Engineer: The target is the fibronectin type-III domain of human protein O-linked-mannose beta-1,4-N-acetylglucosaminyltransferase 2. Its site combines hydrophobic strand residues with positively charged loops, and the binder is an antibody Fv.

Target sequence: ARCQASVHGASEARLTVSWQIPWNLKYLKVREVKYEVWLQEQGENTYVPYILALQNHTFTENIKPFTTYLVWVRCIFNKILLGPFADVLVCNT

Starting binder: VH: QITLKESGPTLVKPTQTLTLTCTVSGFPLIFANIHWIRQPPGKALEWLGVIKSRGKKDYNAAFMSRLTITKDNSKNQVVLTMNNMDPVDTATYYCARSNIEYREFYYWGQGTLVTVSS VL: DIQMTQSPSSLSASVGDRVTITCKASQDIKYNLAWYQQKPGKAPKLLIYDADLRYTGVPDRFSGSGYGTDFTFTISSLQPEDIATYFCQQTYSNSPTFGQGTKLEIK

Here is the predicted structure of the unmutated complex.
Amino acid sequence: ARCQASVHGASEARLTVSWQIPWNLKYLKVREVKYEVWLQEQGENTYVPYILALQNHTFTENIKPFTTYLVWVRCIFNKILLGPFADVLVCNT
Amino acid sequence: QITLKESGPTLVKPTQTLTLTCTVSGFPLIFANIHWIRQPPGKALEWLGVIKSRGKKDYNAAFMSRLTITKDNSKNQVVLTMNNMDPVDTATYYCARSNIEYREFYYWGQGTLVTVSS
Amino acid sequence: DIQMTQSPSSLSASVGDRVTITCKASQDIKYNLAWYQQKPGKAPKLLIYDADLRYTGVPDRFSGSGYGTDFTFTISSLQPEDIATYFCQQTYSNSPTFGQGTKLEIK
């Protein structure tokens, strides 16, 4: 799986991330696919979770300028079935 | 292997405070929502509350005045505190896991029976 | 709170029978309904979620259906190990609620 990140800064910091996680479920009834996305400031043990329908997101709240963020993404199938986390995305603002 | 296990006293006197601990293993507690659910003998399950991955809590309105849920991510423990116990609070108490936005309980502890009597 | 009314409260059936249990919600919950099996002295086990999706490892004889307020749980061919109490749960609101359960016995 691959995640791509971009950061758009102004007077207030914003973090825009995008990802592509390949999956192929031949034998499962899949009603929905969502993404569990965790935002972490590097060096902190605080993780902020999101459940997202699209393969991108713009973080606007509590984003510090000149700061490294780690973004963890995995698929959720039908609310319960979890894929593995993709390689962590390292994002500098 | 994911496990949850409830521990604490099995007998509590009326008006006393119940403290139960849910010890989890097989997953980082920081990535999970942990719920407390009870079942009075012969009766339906009653959802008590949840402590979410970031520590936010939601309580069943019927219990919120006497209920506290806390956690220690480093110890993999979630603690239920319930004040002013009454014999009607006699039940088996469970902790259970859901995904962070969902209420499907796909992992449960074995449960612990708490009896409230003189 | 959303009330879940389950029927029947108990039933007795023979091995091989088709067993049907119903659950009614007091308001529209769409497909947000789960079914659990609970054997005596044990914690509930999730069988069905989102009304009709089987959880991992659940045998094909267990199924669910419904949308809105009326939901059905079916065991297509009852097995001896299916002796248990079965509960529905709405997963629609932040305060989940459960049916009173249906006790299933083998004749």

Analyst: All structures and binding effects here are computed, not measured. H: and L: mark the binder's heavy and light chains, each numbered sequentially; target residues have no prefix. Initially, the heavy chain covers Trp38, Tyr47 and Leu82, the light chain faces Arg31 and Asn78, and both meet at Lys79 and Ile80.

Engineer: What does H:Arg54Leu + H:Ile100Arg + H:Tyr102Trp + L:Tyr49Val do?

Analyst: It is predicted to be deleterious. In the baseline, H:Arg54 lies against Tyr47 and Pro49, H:Ile100 against Glu36 and Trp38, H:Tyr102 against Lys79, and framework L:Tyr49 against Asn78 and Ile80. The variant cannot be placed reliably, so its contacts are unknown.

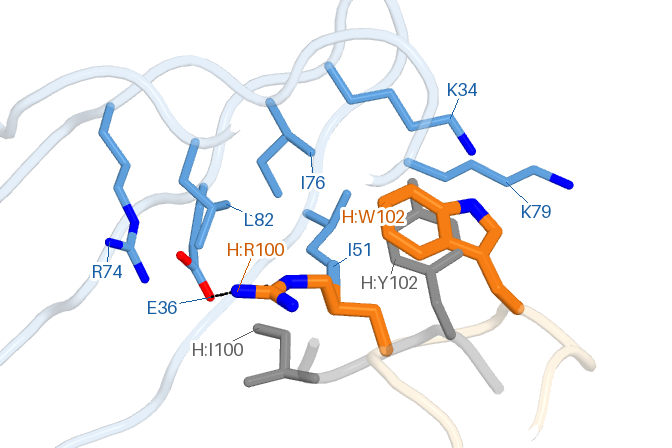
H:Ile100Arg + H:Tyr102Trp near Glu36, Ile51 and Lys79, with old side chains gray, new ones orange and target residues blue. Dashes in these pictures mark polar contacts in a single prediction; the text follows the consensus of the predictions, so the two can differ.

Engineer: And H:Pro28Ser + H:Asn99Gln + H:Tyr106Phe + L:Pro96Ala?

Analyst: Computed binding goes down. Neither proline has a steady contact, but in CDR-H3, H:Asn99 hydrogen-bonds to the Lys79 backbone and H:Tyr106 touches Ile80. A longer amide might fit poorly, though there is no dependable structure to check.

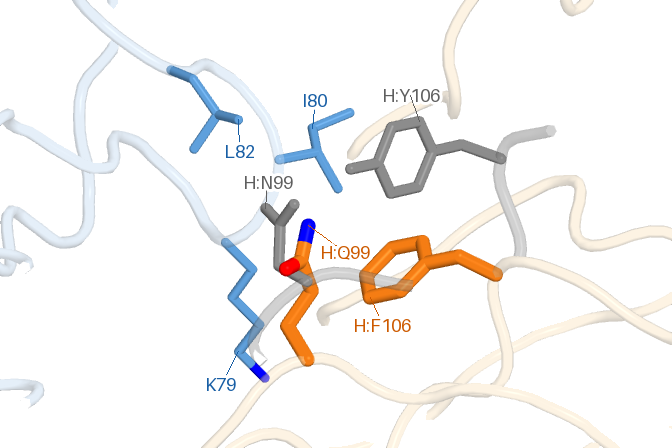
H:Asn99Gln + H:Tyr106Phe beside Lys79, Ile80 and Leu82.

Engineer: How about H:Phe31Leu + H:Glu104Leu + L:Asp50Tyr + L:Thr91Trp?

Analyst: That is a predicted loss, with no clear binding position. H:Glu104 and L:Asp50 both form salt bridges with Lys79 in the baseline, which uncharged replacements cannot do. Removing the H:Phe31 ring from Trp38 and Tyr47 may also contribute.

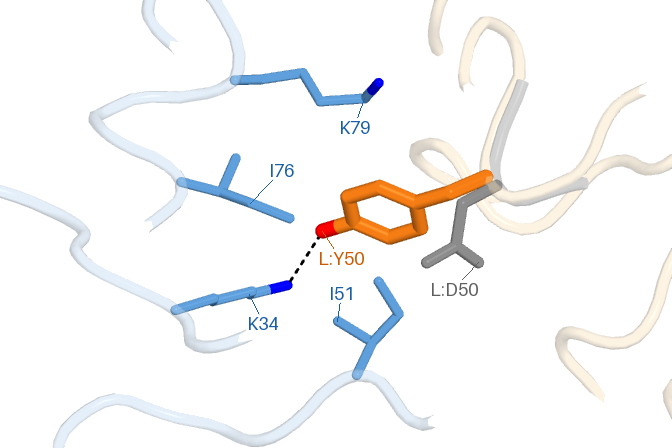
L:Asp50Tyr near Lys34, Ile76 and Lys79, with the old binder overlaid on the new pose.

Engineer: What comes of H:Lys56Asp + H:Tyr106Ile + L:Tyr31Arg + L:Pro96Leu?

Analyst: It is predicted to be neutral, so the baseline stays. H:Ile106 keeps the Ile80 contact, while L:Arg31 still touches the target's Arg31 but brings like charges together. The other two positions make no steady contact, and gains and losses elsewhere may cancel.

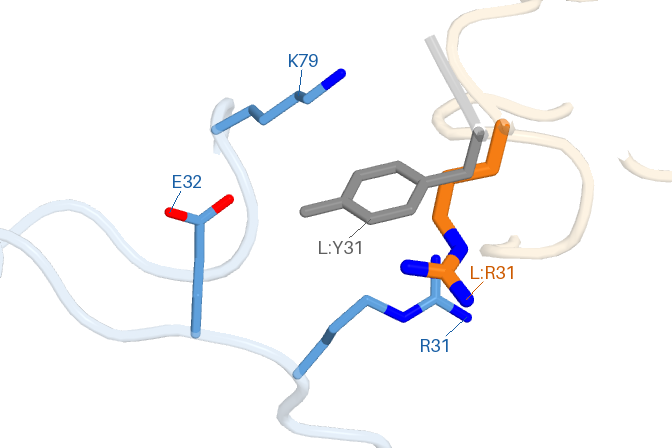
L:Tyr31Arg with the target's Arg31, Glu32 and Lys79.

Engineer: And L:Tyr31Gln alone?

Analyst: The modelled interface improves, and this becomes the baseline. The CDR-L1 tyrosine rests on the target's Arg31, whereas glutamine has no lasting partner. The contacts do not explain the gain.

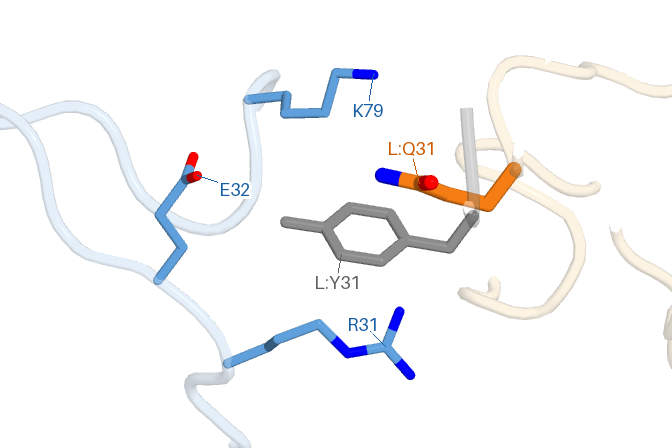
L:Tyr31Gln with the target's Arg31, Glu32 and Lys79.

Engineer: What about H:Tyr102Gln + L:Gln31Arg + L:Tyr55Phe + L:Pro96Leu?

Analyst: It is expected to reduce affinity. The baseline has H:Tyr102 on Lys79 and L:Tyr55 on Ile80, but the variant's placement is uncertain. Arginine near the target's Arg31 could be unfavorable, although an earlier neutral variant also contains it.

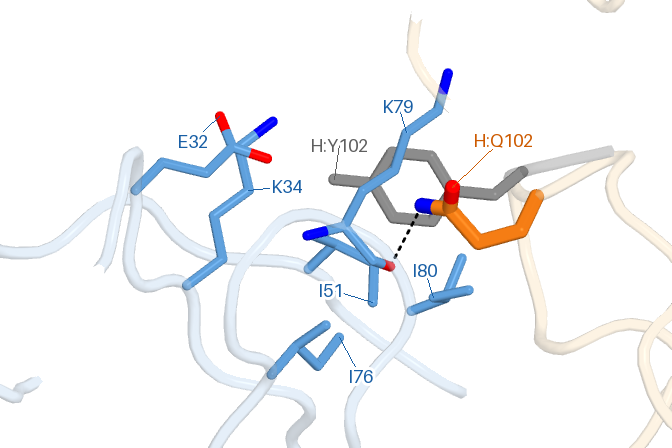
H:Tyr102Gln near Lys34, Lys79 and Ile80.

Engineer: How does H:Arg97Trp + H:Tyr102Glu + L:Tyr49Phe + L:Asp52Tyr fare?

Analyst: Computed binding goes down sharply, and no reliable arrangement emerges. The substitutions remove the L:Tyr49 hydroxyl that bonds to the Asn78 backbone and the L:Asp52 charge that pairs with Arg31. Those losses may outweigh any relief from removing H:Arg97 near the like-charged Arg74.

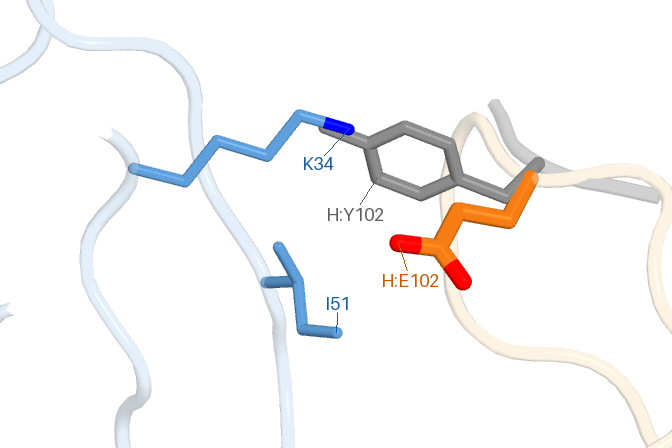
H:Tyr102Glu near Lys34 and Ile51, with the old binder overlaid on the new pose.

Engineer: What does H:Tyr106Ala do?

Analyst: Computed binding is essentially unchanged, and tyrosine stays. It sits against Ile80, which alanine only grazes, so a large ring seems dispensable here.

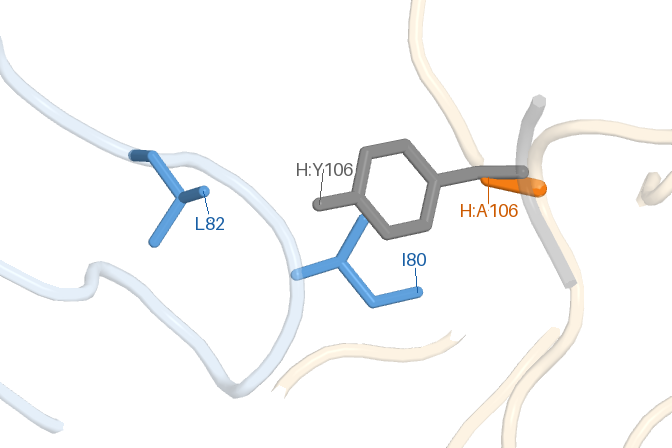
H:Tyr106Ala beside Ile80 and Leu82.

Engineer: And H:Ala32Phe + H:Tyr102Gln + L:Lys30Asp?

Analyst: The modelled interface probably deteriorates, so the baseline holds. Unlike alanine, H:Phe32 reaches Arg74 and Leu82. Position H:102 shifts from Lys79 to Ile80, and L:30 stays out of contact. Lys79 loses its salt bridge to H:Glu104 and its backbone bond to H:Asn99, perhaps offsetting the new packing.

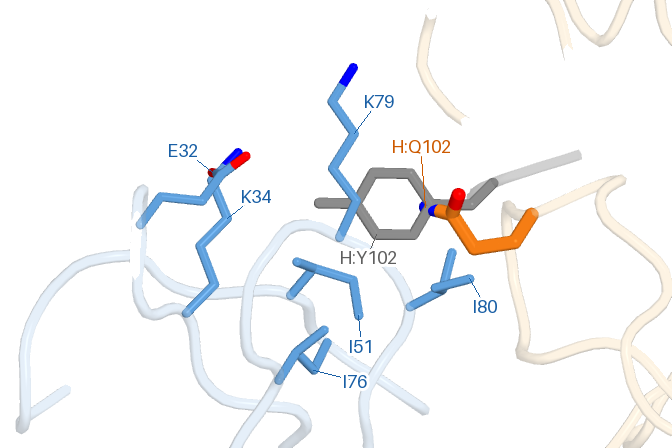
H:Tyr102Gln among Ile51, Lys79 and Ile80.

Engineer: What happens with L:Leu53Gln?

Analyst: It is predicted to be strongly deleterious. This CDR-L2 leucine nestles against Arg31 and Asn78. The variant has no trustworthy pose, but a polar amide plausibly replaces that nonpolar packing poorly.

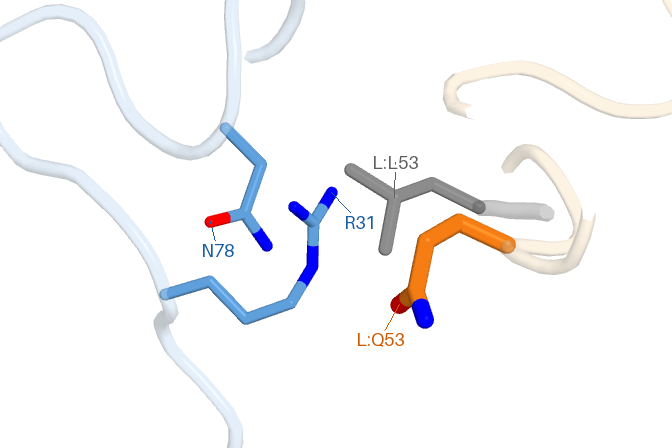
L:Leu53Gln beside Arg31 and Asn78.

Engineer: And H:Phe31Arg + H:Tyr102Asp + L:Asp52Tyr?

Analyst: That is a large predicted loss, with the binding position unresolved. It removes the rings touching Trp38, Tyr47 and Lys79, along with the L:Asp52 salt bridge to Arg31. Any of these could matter.

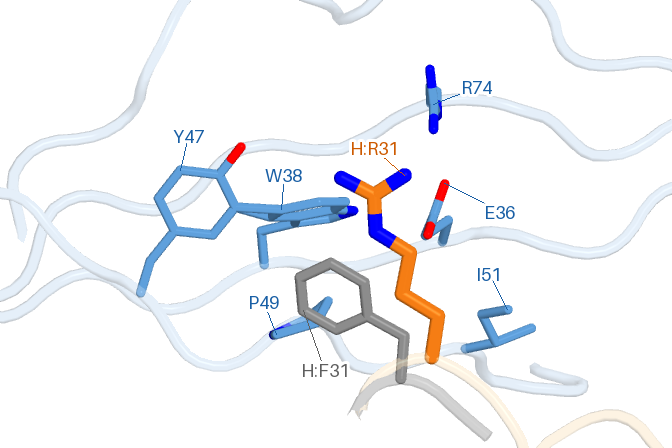
H:Phe31Arg near Trp38, Tyr47 and Arg74, with the old binder overlaid on the new pose.

Engineer: What about H:Tyr102Phe alone?

Analyst: It is expected to reduce affinity greatly. Tyrosine leans on Lys79, and without its hydroxyl the binder cannot be placed with confidence. The position may prefer a polar tip, but the baseline shows no steady hydrogen bond there to explain the effect.

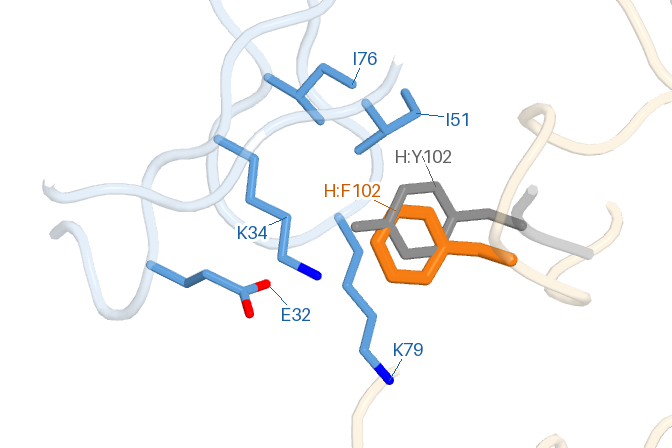
H:Tyr102Phe near Lys34, Ile76 and Lys79.

Engineer: How does H:Ser53Tyr fare?

Analyst: The modelled interface deteriorates. This CDR-H2 position trades Trp38 for Pro49, while its neighbor H:Arg54 loses packing on Val48 and Pro49. The bulky ring may displace that arginine, and new polar contacts to Lys34 and the Pro49 backbone apparently fail to compensate.

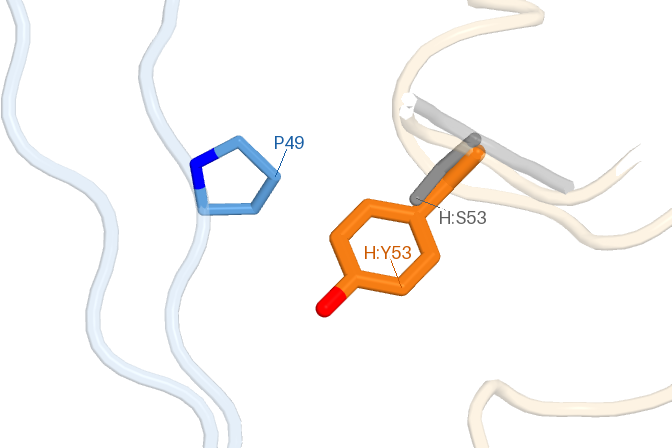
H:Ser53Tyr beside Pro49, with the old binder overlaid on the new pose.

Engineer: What comes of H:Pro28Ser + H:Ala32Phe + H:Asp58Tyr + H:Tyr106Gln?

Analyst: It gives a large predicted gain, and all four substitutions enter the baseline. H:Phe32 in CDR-H1 adds packing on Arg74 and Leu82, H:Gln106 keeps the Ile80 contact, and the other two positions have no steady partner. H:Tyr102 also reaches Ile80, though H:Asn99 loses its bond to Lys79. The added ring is a plausible contributor, but it also appears in a probable loss and is never tested alone.

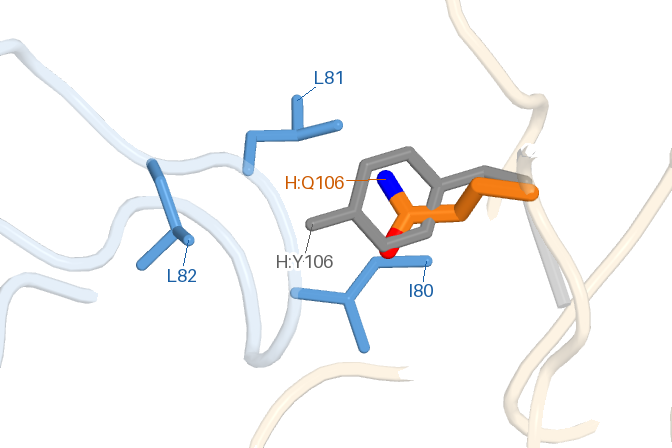
H:Tyr106Gln beside Ile80, Leu81 and Leu82.

Engineer: And H:Tyr102Gln + H:Arg103Lys + L:Asn32Asp?

Analyst: This variant is predicted to be neutral and is not kept. H:Gln102 retains Ile80 but gives up tyrosine's packing and backbone hydrogen bond at Lys79. The other two positions lack steady contacts before and after. A new contact between H:Phe31 and Trp72 may compensate.

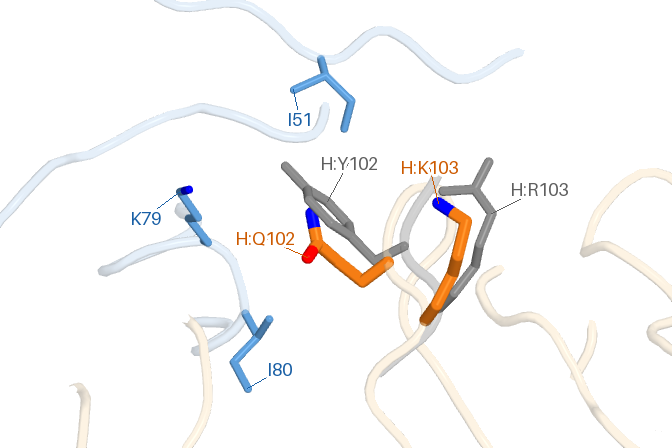
H:Tyr102Gln + H:Arg103Lys near Ile51, Lys79 and Ile80.

Engineer: What does H:Asn33Asp + H:Tyr102Gln + L:Tyr55Phe do?

Analyst: Computed binding goes up, making this the baseline. H:Gln102 touches Lys79 but lacks tyrosine's hydrogen bond and Ile80 contact. L:Phe55 covers Ile80 and Leu81 just as tyrosine does. Position H:33 has no steady contact either way, although an acid might suit this positive site. The contacts alone do not account for the gain.

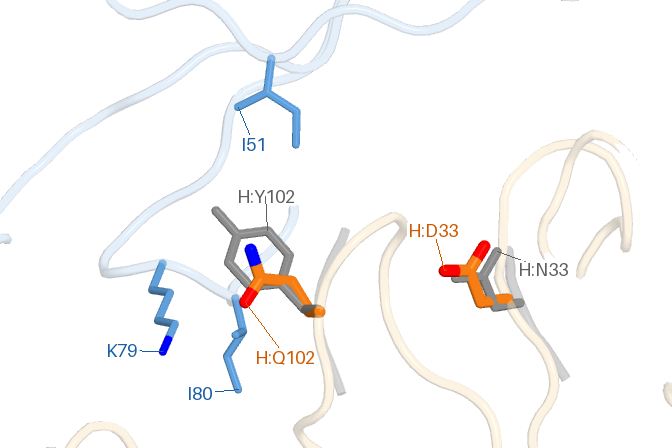
H:Tyr102Gln + H:Asn33Asp with Ile51, Lys79 and Ile80.

Engineer: Which design is best overall?

Analyst: This baseline, carrying H:Pro28Ser + H:Ala32Phe + H:Asn33Asp + H:Asp58Tyr + H:Tyr102Gln + H:Tyr106Gln + L:Tyr31Gln + L:Tyr55Phe. Its predicted binding is far better than the starting design's, with moderate confidence in the interface.

Final sequence: VH: QITLKESGPTLVKPTQTLTLTCTVSGFSLIFFDIHWIRQPPGKALEWLGVIKSRGKKYYNAAFMSRLTITKDNSKNQVVLTMNNMDPVDTATYYCARSNIEQREFQYWGQGTLVTVSS VL: DIQMTQSPSSLSASVGDRVTITCKASQDIKQNLAWYQQKPGKAPKLLIYDADLRFTGVPDRFSGSGYGTDFTFTISSLQPEDIATYFCQQTYSNSPTFGQGTKLEIK

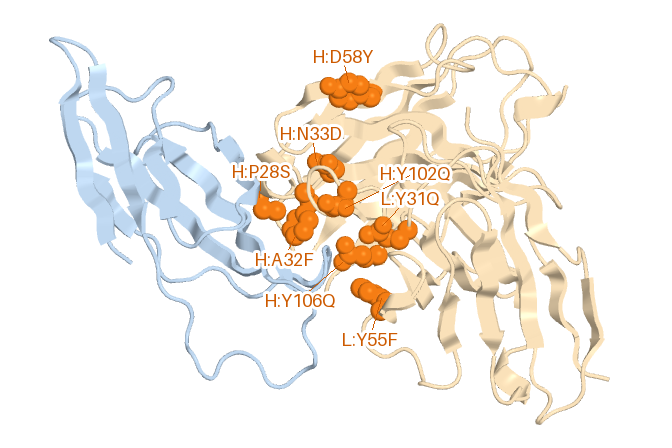
The final complex, with the target pale blue, the binder pale orange and side chains that differ from the start as orange spheres.

Engineer: What does this target want from a binder?

Analyst: The predictions favor hydrophobic cover for the strands: H:Phe31 and H:Ile100 around Trp38, H:Phe32 on Leu82, and a ring at L:55 on Ile80 and Leu81. They favor acids facing the basic loops, with H:Glu104 and L:Asp50 at Lys79 and L:Asp52 at Arg31, plus L:Tyr49 bonding to the Asn78 backbone. These preferences are inferred from contacts and combined substitutions.

Single substitutions support leucine at L:53 and glutamine over tyrosine at L:31, while H:106 needs no ring. H:102 accommodates tyrosine or, in some combinations, glutamine. The predictions argue against phenylalanine at H:102, glutamine at L:53, a bulky tyrosine at H:53, and combinations that strip away the acids facing Lys79 and Arg31.